# Side-chain replacements in a nanobody against a BrnT family toxin

The target is a BrnT family toxin from Pseudomonadota: MQIEFDPVKDALNIKNHGLTLAMAKSLEFDLLISHADTTRHDYFELRMIGFAPIGQTVYCVVFVEREDDVMRVISLREATNVHVQQGHPKA

The starting nanobody, numbered sequentially along its chain: EVQLVESGGGLVQPGRSLTLSCAASGFFVSLYPLGWYRQAPGKQRELVAAIKGVRLTYADSVKGRFTISRDNAKNSIYLQMNSLRPEDTALYYCAALSAWSIRLYWGQGTQVTVSS

Predicted starting complex, target first:
Amino acid sequence: MQIEFDPVKDALNIKNHGLTLAMAKSLEFDLLISHADTTRHDYFELRMIGFAPIGQTVYCVVFVEREDDVMRVISLREATNVHVQQGHPKA
Amino acid sequence: EVQLVESGGGLVQPGRSLTLSCAASGFFVSLYPLGWYRQAPGKQRELVAAIKGVRLTYADSVKGRFTISRDNAKNSIYLQMNSLRPEDTALYYCAALSAWSIRLYWGQGTQVTVSS
Repeated sequence: MQIEFDPVKDALNIKNHGLTLAMAKSLEFDLLISHADTTRHDYFELRMIGFAPIGQTVYCVVFVEREDDVMRVISLREATNVHVQQGHPKA
Repeated sequence: EVQLVESGGGLVQPGRSLTLSCAASGFFVSLYPLGWYRQAPGKQRELVAAIKGVRLTYADSVKGRFTISRDNAKNSIYLQMNSLRPEDTALYYCAALSAWSIRLYWGQGTQVTVSS
């Protein structure tokens, strides 16, 4: 999996979450669970919301899939909030 | 409650084989990504094999020697380890990523020691 990102988005992610988007290179993509962000209606860009671990911590990654195993990362944060977790009632 | 229980570790000579088992309860192994991790003394825990749906993946260090598999009837996954080397010595953990809780669940681990 190759990772790319916009430097402007990277700076915002550091400001908002304390994480570089380059950290997405360390995600365990073989365990990634993802789904389409159906709240967006941009037919030129389908954003995905994914969950995968780095080490023992699960992260939420927002991304766009590209050809040839390329992922364009938009944001990265720890998956710690029940309201952002899809479809489960447990905290 | 989610529970993962590993078994099958032990002391073996280089070049020999072992099969690790991970029995799951509280969820169906067919519905979630699962993997085998290992942690050698003084090293970080690393993913060595994963199964997600029909996709099987391996760390480069174990490709061709290790095989992950799943038995839905026994609700278990396995790691067949062939041609074992001293550098495979580690505590091996079964792990599952739950889509519902967005948590990584772990077993207690099973020790594999490869030594002459």

All structures and effects on binding are a prediction model's estimates, not measurements.

## p.Gly35Thr and p.Lys52Arg

Together, p.Gly35Thr and p.Lys52Arg are predicted to leave the binder holding the target far less tightly than the starting design, our first reference. Binder Gly35 in CDR1 grazes target Leu31, and binder Lys52 in CDR2 hydrogen-bonds to the backbone of target Leu32. The candidate has no reliable bound position. Arginine keeps the positive charge, so its shape, or the added bulk at position 35, may be responsible.

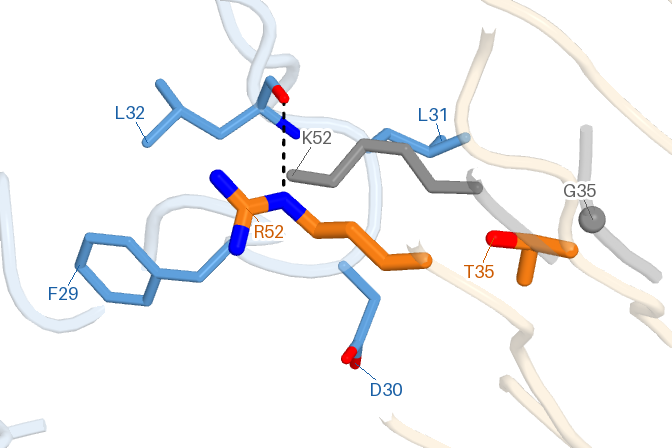
Replacements p.Lys52Arg and p.Gly35Thr, with old side chains gray, new ones orange and target Phe29 to Leu32 blue. Dashes in these pictures mark polar contacts in a single prediction; a bond that most other predictions lack is treated as absent in the text.

## p.Leu97Val and p.Leu104Tyr

As for p.Leu97Val with p.Leu104Tyr, modelled binding is much looser. In the reference, these CDR3 leucines meet nonpolar target residues: Leu97 rests against Ile33 and Val58, and Leu104 against Pro53. The model cannot place the candidate confidently. Valine may fall short of this patch, or tyrosine may crowd it.

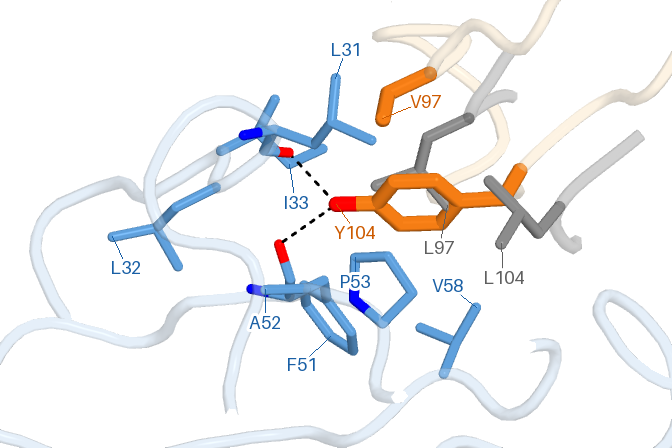
Replacements p.Leu104Tyr and p.Leu97Val with target Ile33, Pro53 and Val58.

## p.Leu97Phe and p.Leu104Met

Per the model, p.Leu97Phe with p.Leu104Met sharply lowers affinity. Both side chains stay hydrophobic, yet no dependable arrangement replaces the leucines' contacts with target Ile33, Val58 and Pro53. This suggests that the patch selects for shape as well as greasiness.

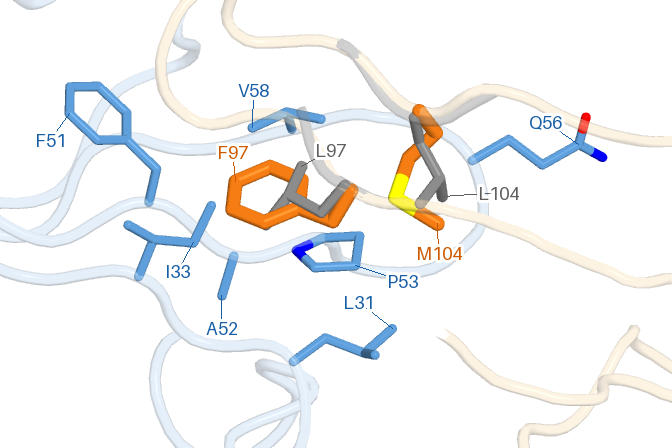
The p.Leu97Phe and p.Leu104Met candidate laid onto the reference pose, with target Ile33, Pro53 and Val58.

## p.Ser101Tyr

For p.Ser101Tyr, predicted affinity stays about level, and the reference is kept. Binder Ser101 in CDR3 only brushes target His88, and tyrosine finds no lasting partner. The ring seems to be tolerated without adding anything.

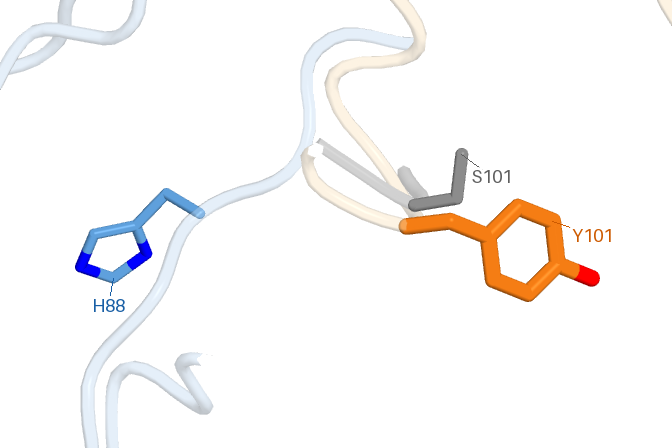
Replacement p.Ser101Tyr with target His88.

## p.Ser101Thr

After p.Ser101Thr, computed binding improves, and this candidate becomes the reference. Serine's faint touch on target His88 gives way to no persistent contact, so the contacts do not explain the gain. Threonine's branched side chain might help set the loop's shape.

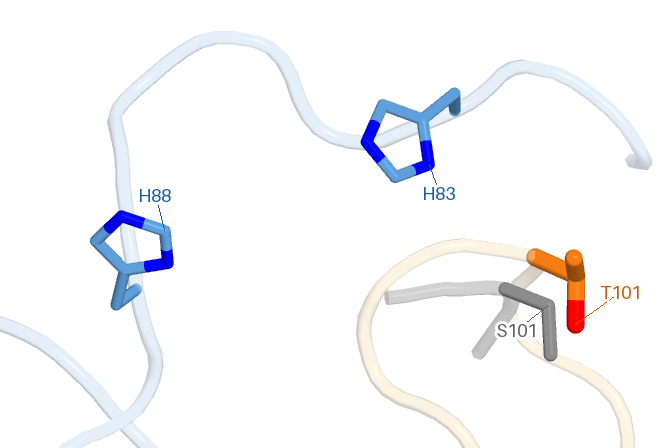
Replacement p.Ser101Thr with target His83 and His88.

## p.Ala50Gly and p.Thr57Arg

With p.Ala50Gly and p.Thr57Arg, the predicted bond with the target is far weaker than in the reference. In the binder's CDR2, Ala50 skims target Asp30 and Leu31, while Thr57 both rests on that aspartate and hydrogen-bonds to it. The candidate docks unconvincingly. Arginine complements aspartate in charge but may be too long here, and glycine may loosen the backbone.

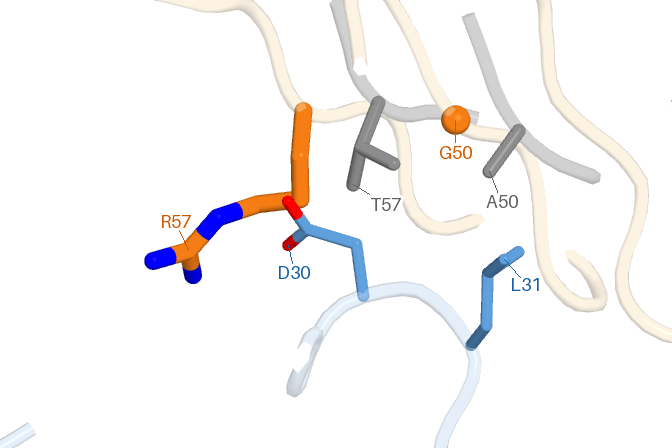
Replacements p.Thr57Arg and p.Ala50Gly with target Asp30 and Leu31.

## p.Thr57Glu and p.Ala99Asp

The pair p.Thr57Glu and p.Ala99Asp is expected to leave the binder attached much less tightly. Binder Thr57 bonds to target Asp30, and binder Ala99 in CDR3 lies against target Ile33. No trustworthy complex emerges, plausibly because one new carboxylate would face a like charge and the other a hydrophobic side chain.

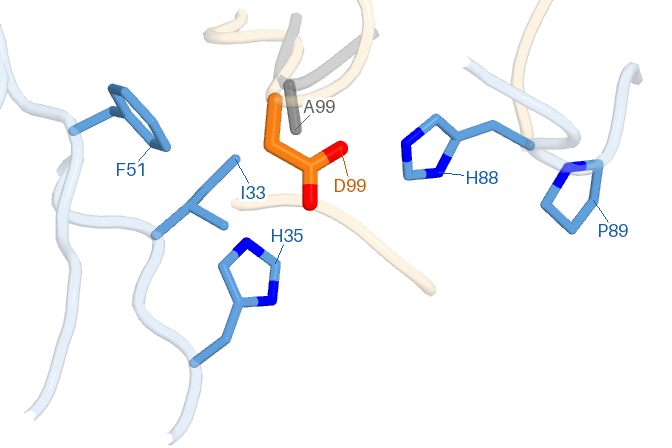
Replacement p.Ala99Asp with target Ile33, His35 and Phe51.

## p.Leu104Val

Turning to p.Leu104Val alone, the modelled candidate binds far more loosely. Binder Leu104 leans on target Pro53, whereas with valine the whole placement becomes uncertain. Valine is one carbon smaller and branches nearer the backbone, so leucine's particular reach and shape appear to matter.

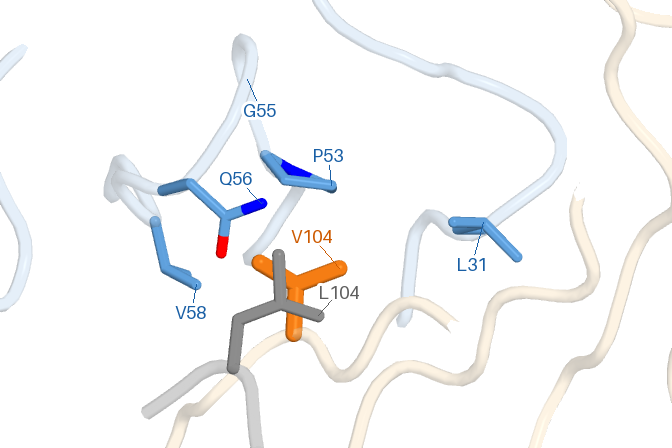
Replacement p.Leu104Val with target Pro53, Gln56 and Val58.

## p.Lys52His and p.Thr57Asp

According to the model, p.Lys52His with p.Thr57Asp greatly reduces affinity. The original residues hydrogen-bond to the target's Leu32 backbone and Asp30, respectively, and the candidate finds no convincing fit. Histidine may lack lysine's reach, while aspartate may repel target Asp30.

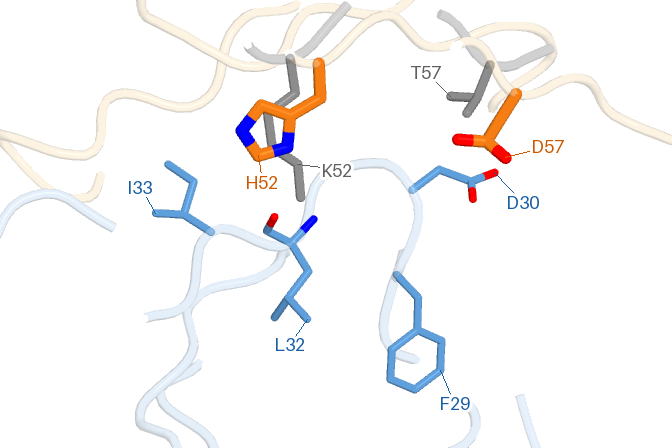
Replacements p.Lys52His and p.Thr57Asp with target Asp30 and Leu32.

## p.Thr57Asn and p.Ser98Tyr

For p.Thr57Asn with p.Ser98Tyr, predicted affinity falls relative to the reference. Binder Asn57 still sits against target Asp30 but lacks threonine's hydrogen bond. In CDR3, Ser98 grazes target Ile33, while tyrosine makes no consistent contact. The missing bond is a plausible cause, although the tyrosine may contribute.

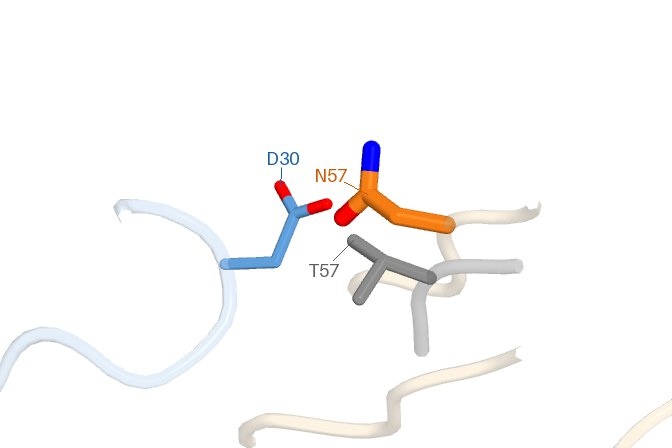
Replacement p.Thr57Asn with target Asp30.

## p.Leu34His and p.Gly35Leu

After p.Leu34His and p.Gly35Leu, computed binding deteriorates severely. Both original CDR1 residues lightly touch target Leu31, and the candidate cannot be positioned reliably. Position 34 usually points into a nanobody's core, so histidine may disturb the fold, while leucine at 35 may take space that target Leu31 needs.

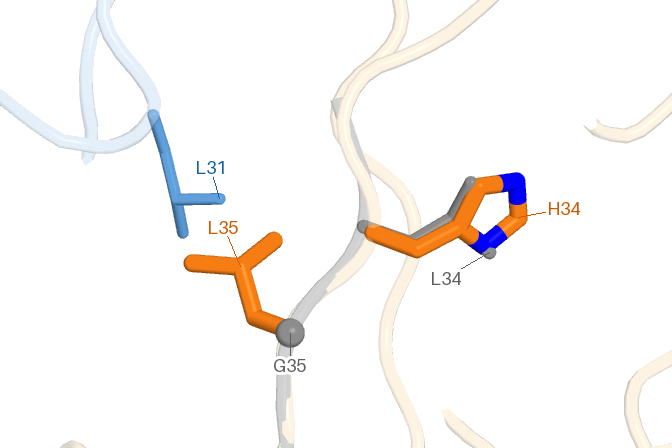
The p.Gly35Leu and p.Leu34His candidate laid onto the reference pose, with target Leu31.

## p.Pro33Asn and p.Leu34Ile

With p.Pro33Asn and p.Leu34Ile, the modelled association is much weaker. Binder Pro33 in CDR1 nestles against target Leu31 and Ile33, and binder Leu34 makes only glancing contact. The new complex is uncertain. Exchanging a rigid, nonpolar ring for an amide is the more drastic change, but its effect is not isolated.

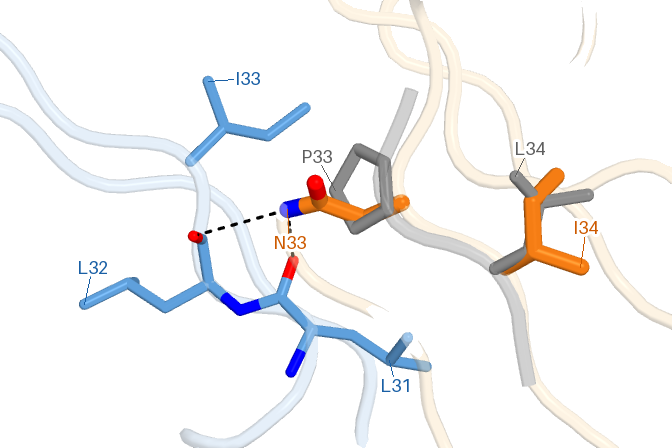
Replacements p.Pro33Asn and p.Leu34Ile with target Leu31 to Ile33.

## p.Lys52Trp and p.Ala99Phe

Combining p.Lys52Trp and p.Ala99Phe is predicted to leave the binder gripping far less tightly. Large rings replace the lysine that bonds to the target's Leu32 backbone and the alanine beside target Ile33. No credible docking results, perhaps through crowding or loss of that bond.

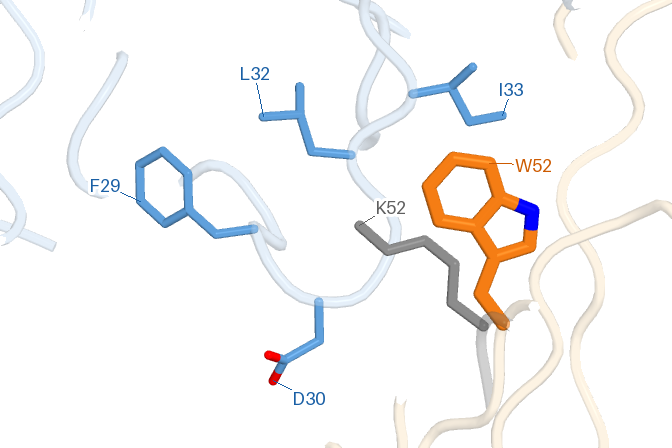
Replacement p.Lys52Trp with target Phe29, Asp30, Leu32 and Ile33.

## p.Phe28Leu and p.Trp100Val

As for p.Phe28Leu with p.Trp100Val, predicted binding is tighter, and both enter the reference. Binder Trp100 in CDR3 lies against target His88 in the starting design, but no longer holds a contact in the Thr101 reference. Valine makes none either, nor does either residue at CDR1 position 28. The contacts therefore leave this gain unexplained.

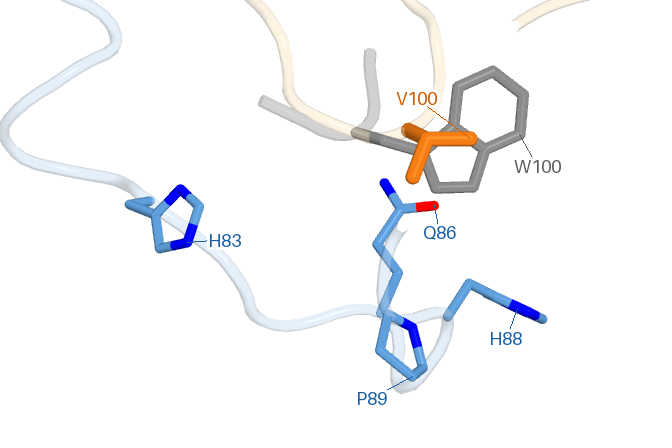
Replacement p.Trp100Val with target His83, Gln86, His88 and Pro89.

## p.Pro33Asn and p.Ile102Gly

Per the model, p.Pro33Asn with p.Ile102Gly lowers affinity steeply. Binder Pro33 meets target Leu31 and Ile33, and binder Ile102 in CDR3 meets target Phe51. Removing nonpolar surface from both loops may be why the candidate has no well-defined binding mode.

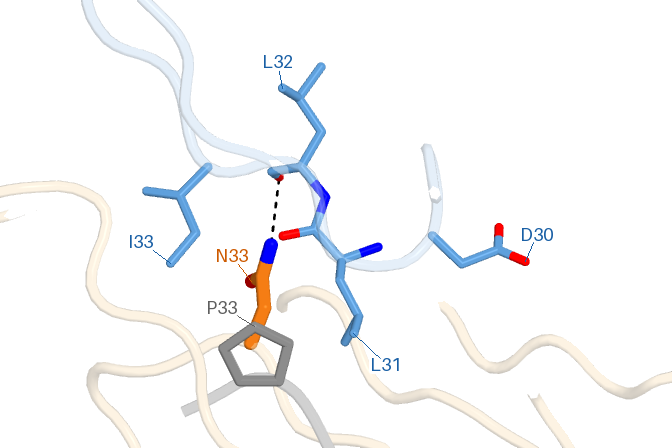
Replacement p.Pro33Asn with target Asp30 to Ile33.

## p.Ser30Glu and p.Leu34Asn

For p.Ser30Glu with p.Leu34Asn, computed affinity drops. In the binder's CDR1, position 30 has no regular partner before or after, and Asn34 brushes target Leu31 as leucine does. Farther away, binder Leu104 loses a contact that it makes with target Gln56 in the reference, hinting at an indirect effect.

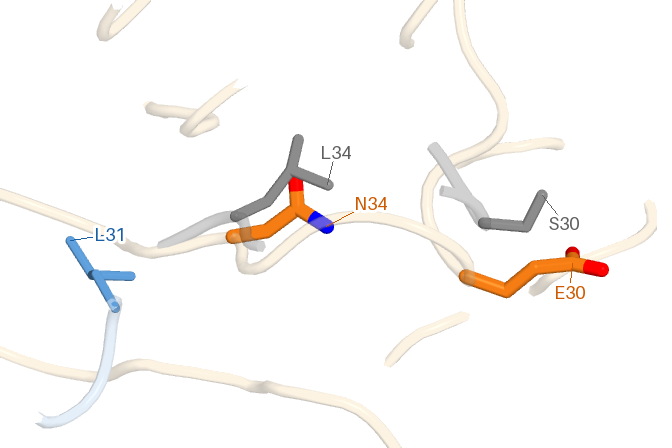
Replacements p.Leu34Asn and p.Ser30Glu with target Leu31.

## p.Tyr32Asn and p.Thr57Ser

After p.Tyr32Asn and p.Thr57Ser, predicted binding improves, and both are carried forward. Binder Ser57 keeps threonine's hydrogen bond and packing with target Asp30, consistent with a short hydroxyl side chain suiting this spot. CDR1 position 32 has no stable target contact in either form. Since these contacts are unchanged, the source of the gain is unclear.

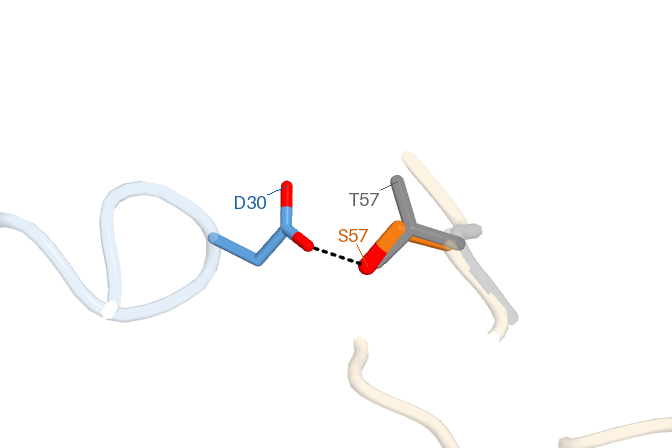
Replacement p.Thr57Ser with target Asp30.

## p.Pro33Met and p.Ser98Leu

With p.Pro33Met and p.Ser98Leu, the expected hold on the target is far weaker. Binder Pro33 fits against target Leu31 and Ile33, and binder Ser98 just reaches the latter. The candidate's placement is doubtful despite two hydrophobic replacements, so compactness or proline's rigidity may count for more than added nonpolar surface.

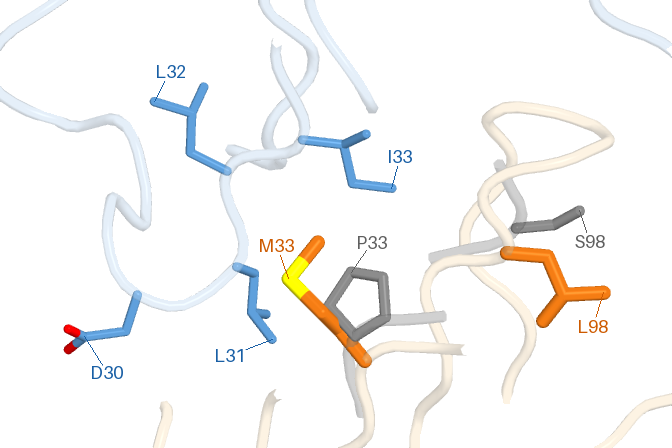
Replacements p.Pro33Met and p.Ser98Leu with target Asp30 to Ile33.

## p.Arg103Gly and p.Leu104Phe

In the model, p.Arg103Gly with p.Leu104Phe leaves the binder attached much less tightly, and its pose shifts. CDR3 position 103 trades a light touch on target Val58 for equally light ones on target Val82 and His83. Binder Phe104 keeps leucine's target partners, Pro53 and Gln56, and adds Leu31, Val58 and a backbone-to-backbone hydrogen bond with His83. Binder Lys52 also gains a hydrogen bond to the backbone of target Phe29. These additions do not explain the decline, and they show that more contacts need not mean a better design.

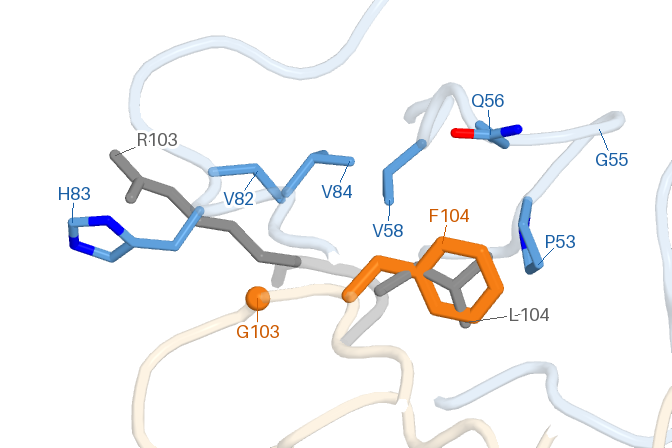
Replacements p.Leu104Phe and p.Arg103Gly, with the reference binder laid onto the new pose beside target Pro53, Gln56, Val58, Val82 and His83.

## The resulting design and the target's preferences

The best design carries p.Phe28Leu, p.Tyr32Asn, p.Thr57Ser, p.Trp100Val and p.Ser101Thr. It is predicted to bind far better than the start, and its interface is modelled with moderate confidence.

Its sequence: EVQLVESGGGLVQPGRSLTLSCAASGFLVSLNPLGWYRQAPGKQRELVAAIKGVRLSYADSVKGRFTISRDNAKNSIYLQMNSLRPEDTALYYCAALSAVTIRLYWGQGTQVTVSS

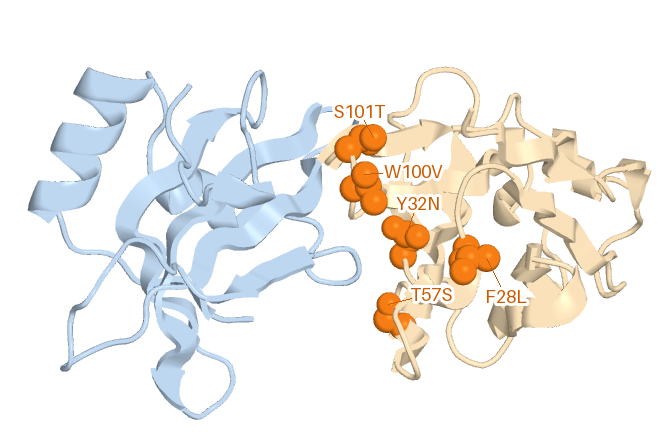
The final complex, with the target pale blue, the binder pale orange and side chains that differ from the start as orange spheres.

The predictions favor a closely fitted nonpolar surface. On the binder, Pro33 covers target Leu31 and Ile33, Leu97 meets target Ile33 and Val58, Ile102 meets target Phe51, and Leu104 meets target Pro53 and Gln56. The framework helps too, with Tyr37 on target Leu31, Leu47 on target Glu28 and Leu31, and Trp106 on target Gln56. In CDR2, the favored residues are lysine at 52 for the target's Leu32 backbone and serine or threonine at 57 for target Asp30, with Ala50 packed alongside.

The predictions discourage resizing the binder's contact leucines, replacing Pro33 or Lys52, putting a charge at 57 or a polar residue at 34, and adding bulk at 35, 98 or 99. Of these warnings, only the one for Leu104 rests on a single replacement, and the others come from pairs. The favored candidates preserve the central packing and hydrogen bonds while varying binder positions with little target contact: 28, 32, 100 and 101.